# Redesigning a minibinder against a STAS domain

The target is a STAS domain-containing protein from Mycolicibacterium, and the sequence used may represent just one of its domains. The binding site comprises an exposed β-strand, the loop leading into it and the helices on either side. The binder is an 87-residue minibinder. All structures and binding effects described here are computed, and none has been measured.

Target sequence: MHWGRTGVLVSVAGRINAANADRFISRVHCAACGDWLVVDVTALESIDNSGISALDAINIRCERIGVRWALVAGDVVQHAVRHCGLNTVVPISASLTEALVSVQGHPSRQ

Starting binder: MESKKKFLKSLEELIKKLRKYLKELEENGDSEAASKYAILLRQAEYLLEAFKVTGKFPLKVWIGGDGSEHEFSYEKVKKIVEEFLKQ

Predicted structure:
């Protein structure tokens, strides 16, 4: 189903950890109701292994339901994702503009 | 589309006023008010950027973390912009 160009922006600040990762996942899953999703974590102060696992879960669901998505992350989160080996599957952008452009295209599915 | 173009101009004006007001709040050390208006500014900036890139406003913009959650839709932000600029 690819005729619409509707989407959702999710912006996360503070911390994602074991105490709130499930809530974060649930909110993103509920927000993934259009054709694209951008999750902006540049305001995030820290992310632990539970937060990294949440990003993986988001990616798996977006692939399953056909939602194009991108993660906007600063250097700290990009490093954490790379360290955990998720940089090849999580579609990371360095800016909101880059992420928004990336989710408009069809042929470069991640 | 005149109404979309008019709303974009209003949104840009809101962003300018919010940036100025936020700077004043920060200079005066009013951290609580600054946090409140920073959230509104971030929402407005996201709507503008999304429209510039995609030609459409997103269905939702959600801001959360640290136990606080703010969900805004295009319609909610439009209402805020319209009320702010009626003054």
């Amino acid at each position: 189903m690819h005729w619409g160009r509707t989407g959702v922006l999710v912006s996360v600040a503070g911390r994602i950890n074991a105490a709130n990762a499930d809530r974060f996942i649930s909110r993103v899953h509920c927000a993934a109701c259009g054709d694209w999703l951008v999750v902006d974590v540049t305001a995030l102060e820290s992310i632990d292994n539970s937060g990294i696992s949440a990003l993986d879960a988001i990616n798996i669901r977006c692939e399953r339901i056909g939602v194009r998505w991108a993660l906007v992350a600063g250097d700290v989160v990009q490093h954490a994702v790379r360290h955990c080996g998720l940089n090849t599957v999580v579609p990371i952008s360095a800016s909101l503009t880059e992420a928004l452009v990336s989710v408009q295209g069809h042929p470069s599915r991640q | 589309m005149e109404s979309k173009k008019k709303f974009l101009k209003s949104l840009e004006e809101l962003i300018k006023k919010l940036r100025k007001y936020l700077k004043e709040l920060e200079e005066n050390g009013d951290s609580e008010a600054a946090s409140k208006y920073a959230i509104l500014l971030r929402q407005a900036e996201y709507l503008l950027e999304a429209f510039k890139v995609t030609g459409k406003f997103p269905l939702k913009v959600w801001i959360g973390g640290d136990g606080s959650e703010h969900e805004f839709s295009y319609e909610k932000v439009k209402k805020i912009v319209e009320e702010f600029l009626k003054q």

In the starting model, the binder's first strand pairs with the target's through backbone hydrogen bonds, from binder Leu59, Lys60, Trp62 and Gly64 to target Gly7, Leu9, Ser11 and Ala13. The binder's second helix lies against target Leu9, Asp40 and the helix running from Leu96 to Gln104. On the other flank, binder Glu69 forms a salt bridge with target Arg27.

Each mutant is compared with its parent, the best design so far. All mutations are in the binder.

## Mutant 1

K56L + P58A + V61L + W62L scores below the parent. In the parent, binder Lys56 touches target Arg5 and Pro58 lies near Trp36, while on the strand Val61 meets target Leu9 and Trp62 covers Val10 and Arg27. Leucine offers less surface than tryptophan and alanine frees the loop, but the mutant has no reliable placement against which to test either explanation.

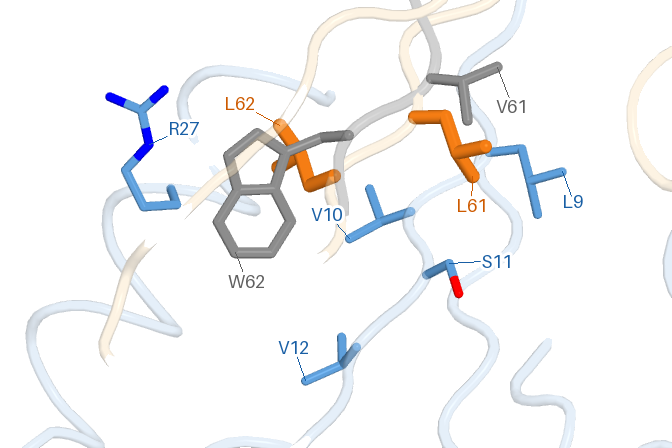
W62L and V61L near target Leu9, Val10, Ser11 and Arg27, with old side chains gray, new ones orange and target residues blue. In every panel, a dashed line is a polar contact in that particular model; a bond that most other predictions lack is treated as absent in the text.

## Mutant 2

V53I + E69N gives a predicted loss. Binder Val53, on the second helix, rests against target Leu100 and Val101, and isoleucine enlarges it slightly. Neutral asparagine cannot reproduce the salt bridge from binder Glu69 to target Arg27. That is a plausible cost, although the new complex is too uncertain to show it.

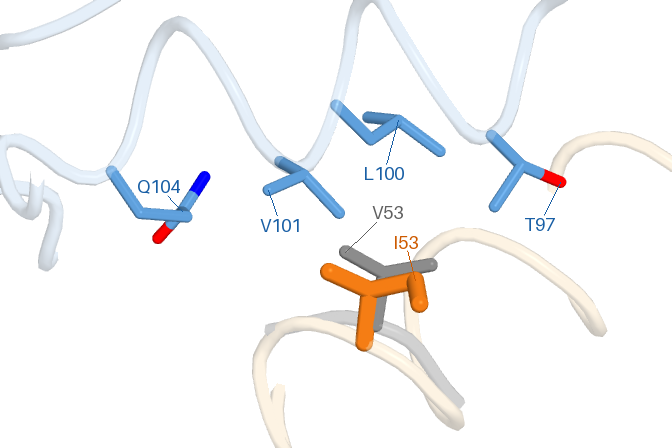
V53I beside target Thr97, Leu100, Val101 and Gln104.

## Mutant 3

R42E + A50V + V53I + V61A is predicted to bind more weakly. It reverses the charge of binder Arg42, which hydrogen-bonds to target Ser11, enlarges Ala50 and Val53 near target Leu100, and trims Val61 over target Leu9. No dependable binding mode emerges, so the cause is unresolved.

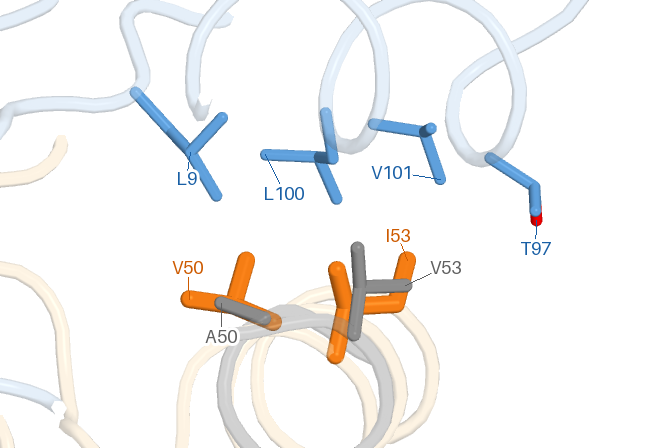
V53I and A50V near target Leu9, Thr97, Leu100 and Val101.

## Mutant 4

R42H + V53I + G65V + E69D ranks below the parent. Histidine and aspartate shorten the binder side chains that reach target Ser11 and Arg27, Ile53 again adds bulk, and valine restricts a flexible loop position near target Ala13. Even a retained charge needs the right reach, but with the docking unsettled, Asp69 is only one suspect.

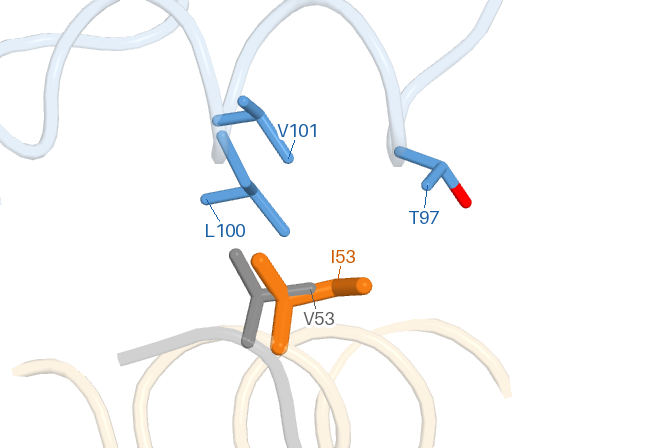
V53I next to target Thr97, Leu100 and Val101.

## Mutant 5

R42I + V53D + T54L + D66E also brings a predicted loss, with no trustworthy complex. Isoleucine cannot keep the side-chain hydrogen bond to target Ser11, and larger residues replace binder Thr54 and Asp66, which touch target Gln104 and Gly14. Asp53 may be especially costly, since it puts a charge where valine met nonpolar Leu100 and Val101 of the target.

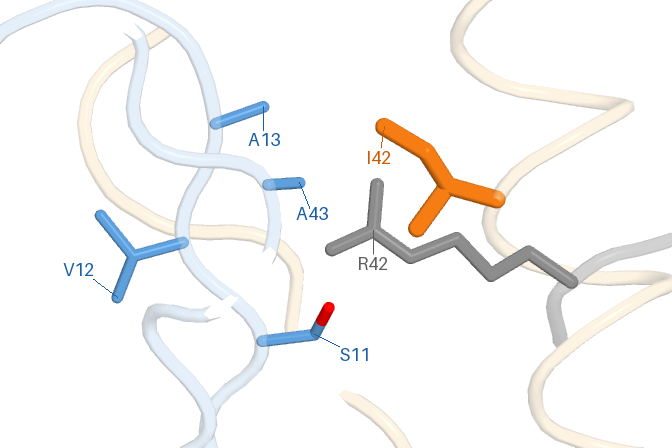
R42I near target Ser11, Val12, Ala13 and Ala43.

## Mutant 6

A50I + V61I produces a large predicted gain. Binder Ala50 only grazes target Leu9 and Leu100, whereas Ile50 nestles against both and reaches Trp36. On the strand, Ile61 has less contact with target Leu9 than valine did. Binder Lys56 and Leu59 also pick up contacts with target Thr6 and Val8, respectively.

The likeliest explanation is that Ile50 fills a hydrophobic space that alanine left open, though neither mutation is tested alone. Both are carried into the new parent.

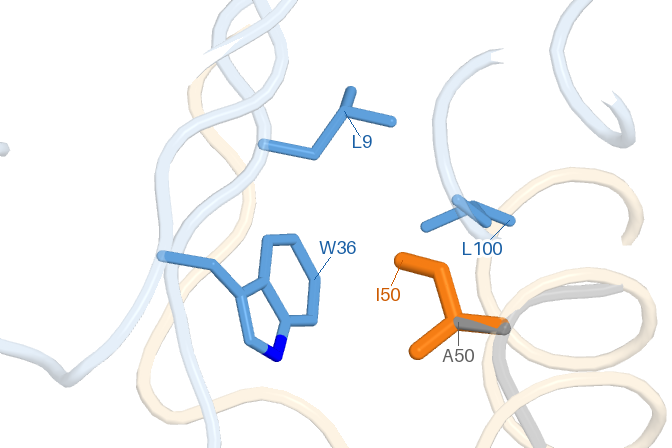
A50I among target Leu9, Trp36 and Leu100.

## Mutant 7

N28A + F57P + P58A + W62R scores far below this new parent. Binder Asn28 has no persistent target contact, but the proline changes reshape the loop where Phe57 makes a backbone hydrogen bond to target Thr6. Arg62 replaces an aromatic neighbor of target Arg27 with a like charge. Repulsion is possible, but the model cannot place the mutant with confidence.

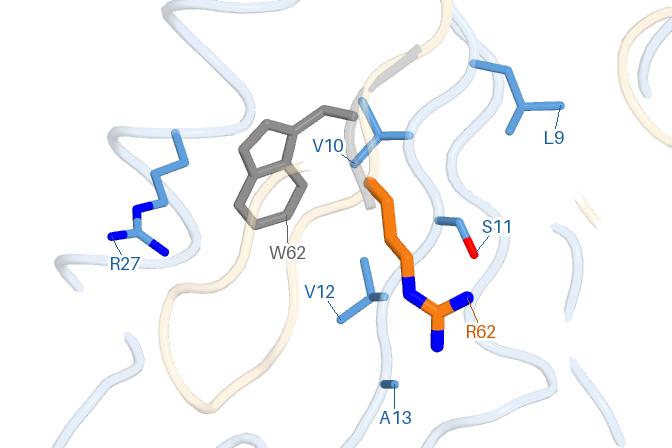
W62R near target Val10, Ser11 and Arg27.

## Mutant 8

R42L + F57N + I61V + G65T is predicted to bind more weakly. Binder Asn57 loses the backbone hydrogen bond to target Thr6, and Lys56 loses its contact there too. Leu42 and Thr65 merely brush the target. Val61 restores packing against target Leu9, and binder Asp66 gains a salt bridge and a hydrogen bond with target Arg15. These additions apparently do not offset the costs, which may include the loosened loop.

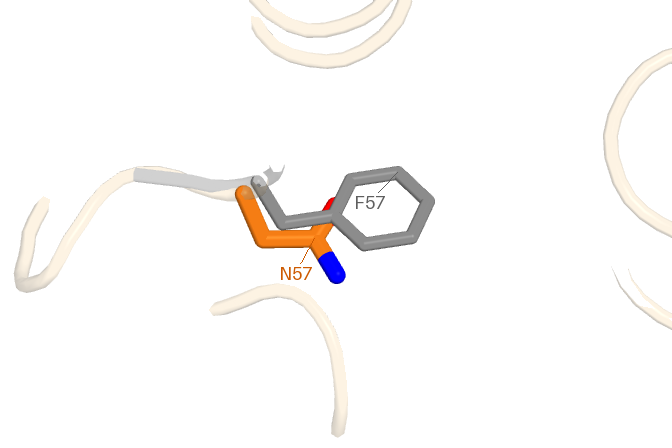
F57N, with no target residue close enough to be drawn.

## Mutant 9

With R42Y + T54Y + F57S + K60N, the predicted loss is large. Tyrosines add bulk at the interface margin and beside target Gln104, and serine removes the ring from the loop next to target Thr6. Asparagine, a poor strand former, replaces binder Lys60, whose backbone pairs with target Leu9. No clear docking geometry is available to separate these effects.

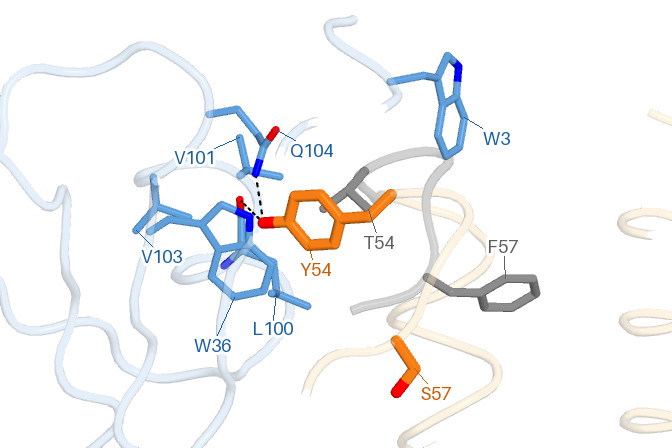
T54Y and F57S near target Trp3, Trp36, Leu100 and Gln104.

## Mutant 10

L11V + R42K + E45K + P58A falls far below the parent, and its placement is uncertain. Binder Leu11 and Glu45 make no lasting target contact, while Arg42 and Pro58 make only faint ones. The contacts do not explain this result, and an effect on the binder's own fold is possible.

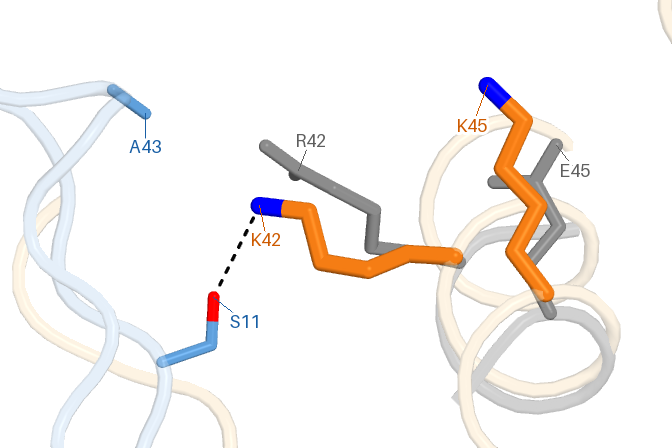
R42K and E45K near target Ser11 and Ala43.

## Mutant 11

S3E + K60V is predicted to bind much more weakly. Position 3, on the binder's first helix, stays clear of the target. Val60 touches target Leu9 but lacks lysine's backbone bond to it and its contact with Val8.

The binder shifts: its Leu59 now pairs with target Leu9 instead of Gly7, its Ile61 meets Val8, and its Pro58 meets Trp36. Meanwhile, binder Lys56 and Leu59 lose hold of target Thr6. The strand seems to have slipped into an alignment that this sequence supports poorly.

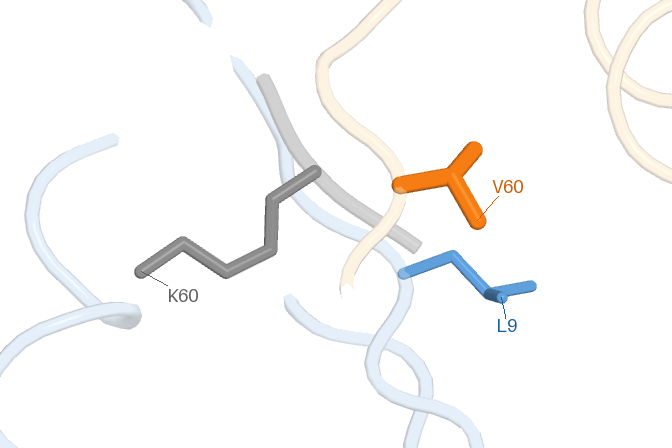
K60V beside target Leu9, with the old binder laid onto the new pose.

## Mutant 12

R42E + Y46W + V53T + K60L gives a large predicted loss and no convincing complex. Binder Tyr46 lies against target Leu9 and Leu96 and hydrogen-bonds to Ser11 and Asp40. Tryptophan is larger and lacks the hydroxyl, so it may suit this partly polar spot badly. However, Thr53 also brings polarity to a hydrophobic contact, Leu60 alters the pairing strand, and Glu42 reverses a charge.

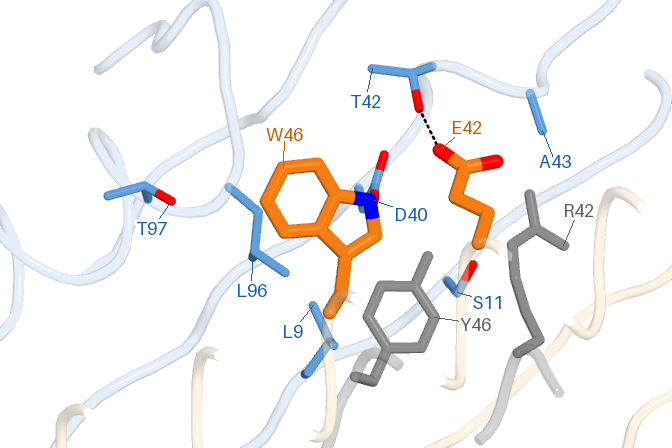
Y46W and R42E near target Leu9, Ser11, Asp40 and Leu96.

## Mutant 13

E49D + K56P + F57M + E69P scores far below the parent. Aspartate shortens binder Glu49, which touches target Leu96 and hydrogen-bonds to Thr97. Pro56 and Met57 remodel the loop at target Thr6. Pro69 removes the charge that pairs with target Arg27 and may distort the binder's second strand. The modelled complex is too doubtful to apportion the loss.

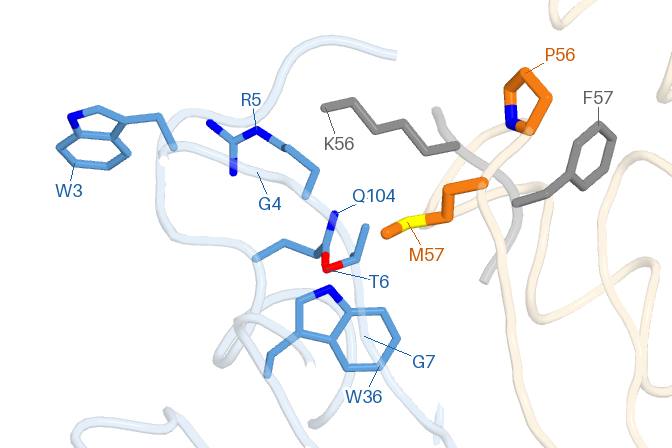
F57M and K56P near target Trp3, Arg5, Thr6 and Trp36.

## Mutant 14

For V53S + L59I + K60A + E69T, predicted binding is much weaker, and no stable arrangement is found. Serine offers little nonpolar surface to target Leu100 and Val101, and threonine cannot form a salt bridge with Arg27. Ile59 and Ala60 alter the strand that runs along target Thr6 to Leu9. Several contacts are put at risk together.

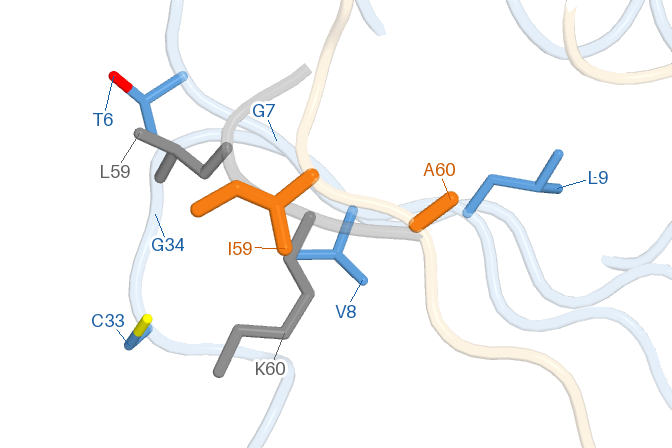
L59I and K60A alongside target Thr6, Gly7, Val8, Leu9 and Cys33.

## Mutant 15

V53I + F57R + L59F + E69T also shows a large predicted loss. Binder Ile53 keeps valine's contacts and adds target Thr97, so it can be accommodated. Thr69 trades the salt bridge with target Arg27 for a hydrogen bond, and binder Trp62 gains target Ala31.

The clearest damage is around the loop. Binder Arg57 and Phe59 lack the backbone bonds to target Thr6 and Gly7, Phe59 gives up leucine's packing against Thr6, Val8 and Cys33, and Lys56 leaves Thr6. As in mutant 8, new contacts elsewhere seem unable to make up for a detached loop.

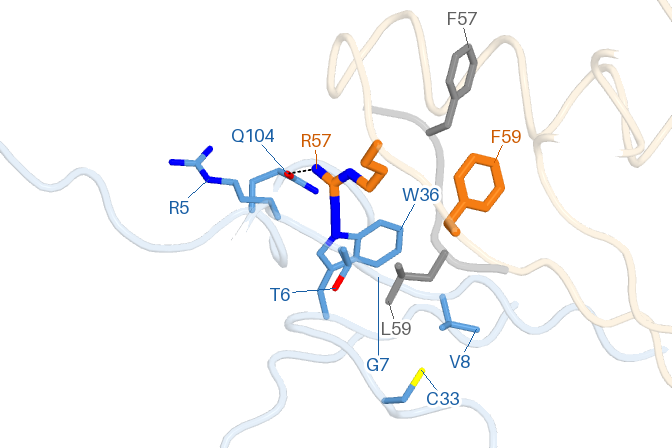
L59F and F57R near target Thr6, Gly7, Val8 and Cys33.

## Mutant 16

S3E + F57P + K60V + W62H is predicted to bind more tightly. Binder Pro57 keeps the backbone bond to target Thr6 and sets its ring against Trp3, while Glu3 skims target Met1 and Trp3. Binder Lys56 gains a hydrogen bond to the backbone of target Arg5, and Pro58 meets Trp36.

The strand realigns, with binder Leu59 taking over the backbone pairing to target Leu9 from position 60. His62 gives up tryptophan's packing and backbone pairing but hydrogen-bonds to target Ser11. Binder Tyr46 loses its bond to Ser11, Val53 its contact with Val101, and Leu59 its contact with Thr6.

Since S3E + K60V alone scores far below the same parent, the rescue comes from adding F57P, W62H or both. Perhaps proline anchors the loop in a shape that suits the shifted strand. All four mutations pass to the new parent.

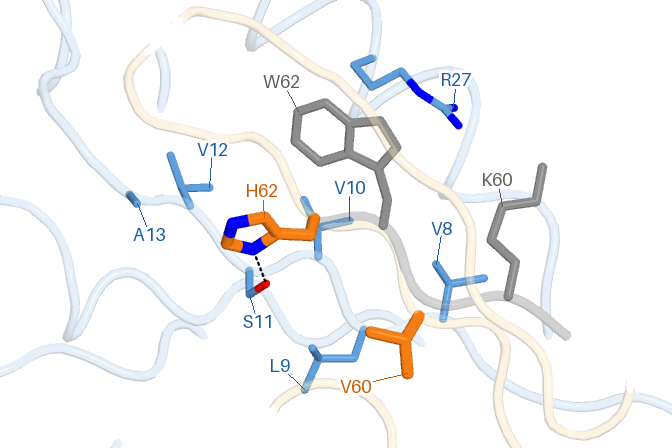
W62H and K60V along target Val8 to Ala13, with Arg27 nearby.

## Mutant 17

K23E + R42K + P58A + G64A yields a predicted gain. Binder positions 23 and 42 remain out of steady contact, and Ala64, like glycine, only grazes target Ala13. Ala58 gives up proline's contact with target Trp36, and binder Leu59 loses its backbone bond to Gly7. In return, binder Glu3 settles against target Trp3 and Val53 regains Val101.

The mutated side chains explain little directly, but with proline now at 57, alanine at 58 may let the loop relax. This mutant becomes the parent.

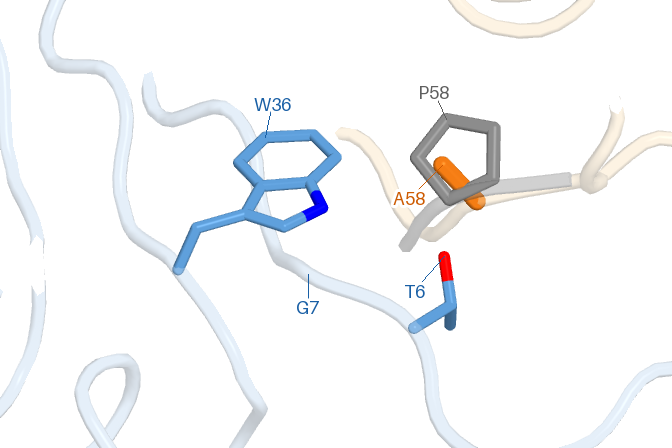
P58A near target Thr6, Gly7 and Trp36.

## Mutant 18

E3G + F7L + Y46L + K56L scores far below the parent. Binder Gly3 and Leu7 lose contact with target Trp3, as do the unchanged Lys4 and Phe51, and Leu7 no longer reaches Met1. Leu46 scarcely reaches tyrosine's neighbors and cannot hydrogen-bond to target Asp40. Leu56 touches target Gly4 but loses the bond to Arg5. Binder His62 gains a bond to the backbone of target Ser11, while Ile61 loses Val10. The loss probably reflects weakening both around target Trp3 and at binder position 46.

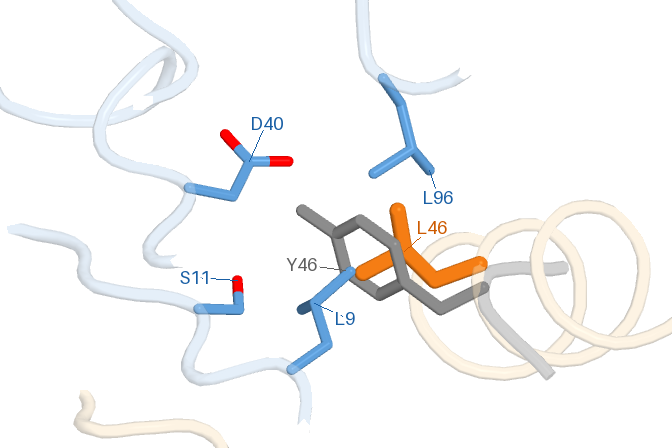
Y46L among target Leu9, Ser11, Asp40 and Leu96.

## What the target favors

The best design is mutant 17, which combines the mutations of mutants 6, 16 and 17. It scores far above the starting binder, and its interface is predicted with confidence.

Final binder: MEEKKKFLKSLEELIKKLRKYLEELEENGDSEAASKYAILLKQAEYLLEIFKVTGKPALVIHIAGDGSEHEFSYEKVKKIVEEFLKQ

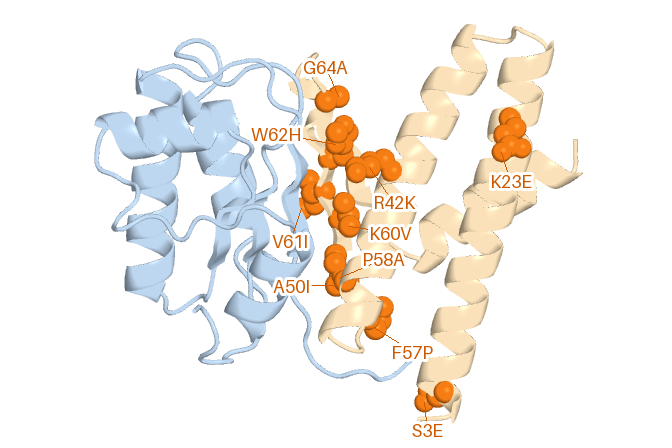
The whole final complex, with the target pale blue, the binder pale orange and side chains that differ from the start shown as orange spheres.

The predictions favor a binder that extends the target's β-sheet. In the final model, binder Leu59, Ile61 and Ile63 pair with the backbone at target Leu9, Ser11 and Ala13, and the two isoleucines cover Val8, Val10, Val12 and Arg27. Acidic side chains at binder positions 69 and 71 complement that arginine.

On the binder's second helix, the favored pattern is a sizeable aliphatic residue at 50, filling the space among target Leu9, Trp36 and Leu100, with a compact hydrophobic one at 53. Binder Tyr46 supplies both a ring for packing and a hydroxyl for target Asp40, and Glu49 reaches target Thr97. The binder loop at 56 and 57 holds target Arg5 and Thr6, while binder Glu3, Lys4, Phe7, Phe51 and Pro57 gather around target Trp3.

The predictions disfavor detaching that loop, stripping the contacts around target Trp3, replacing binder Tyr46 or Glu69, and making position 53 polar. These preferences come from combined mutations, so each is an inference. They also depend on context: F57P, P58A and K60V all appear in mutants with large predicted losses, yet all belong to the best design, which suggests that loop and strand are best designed together.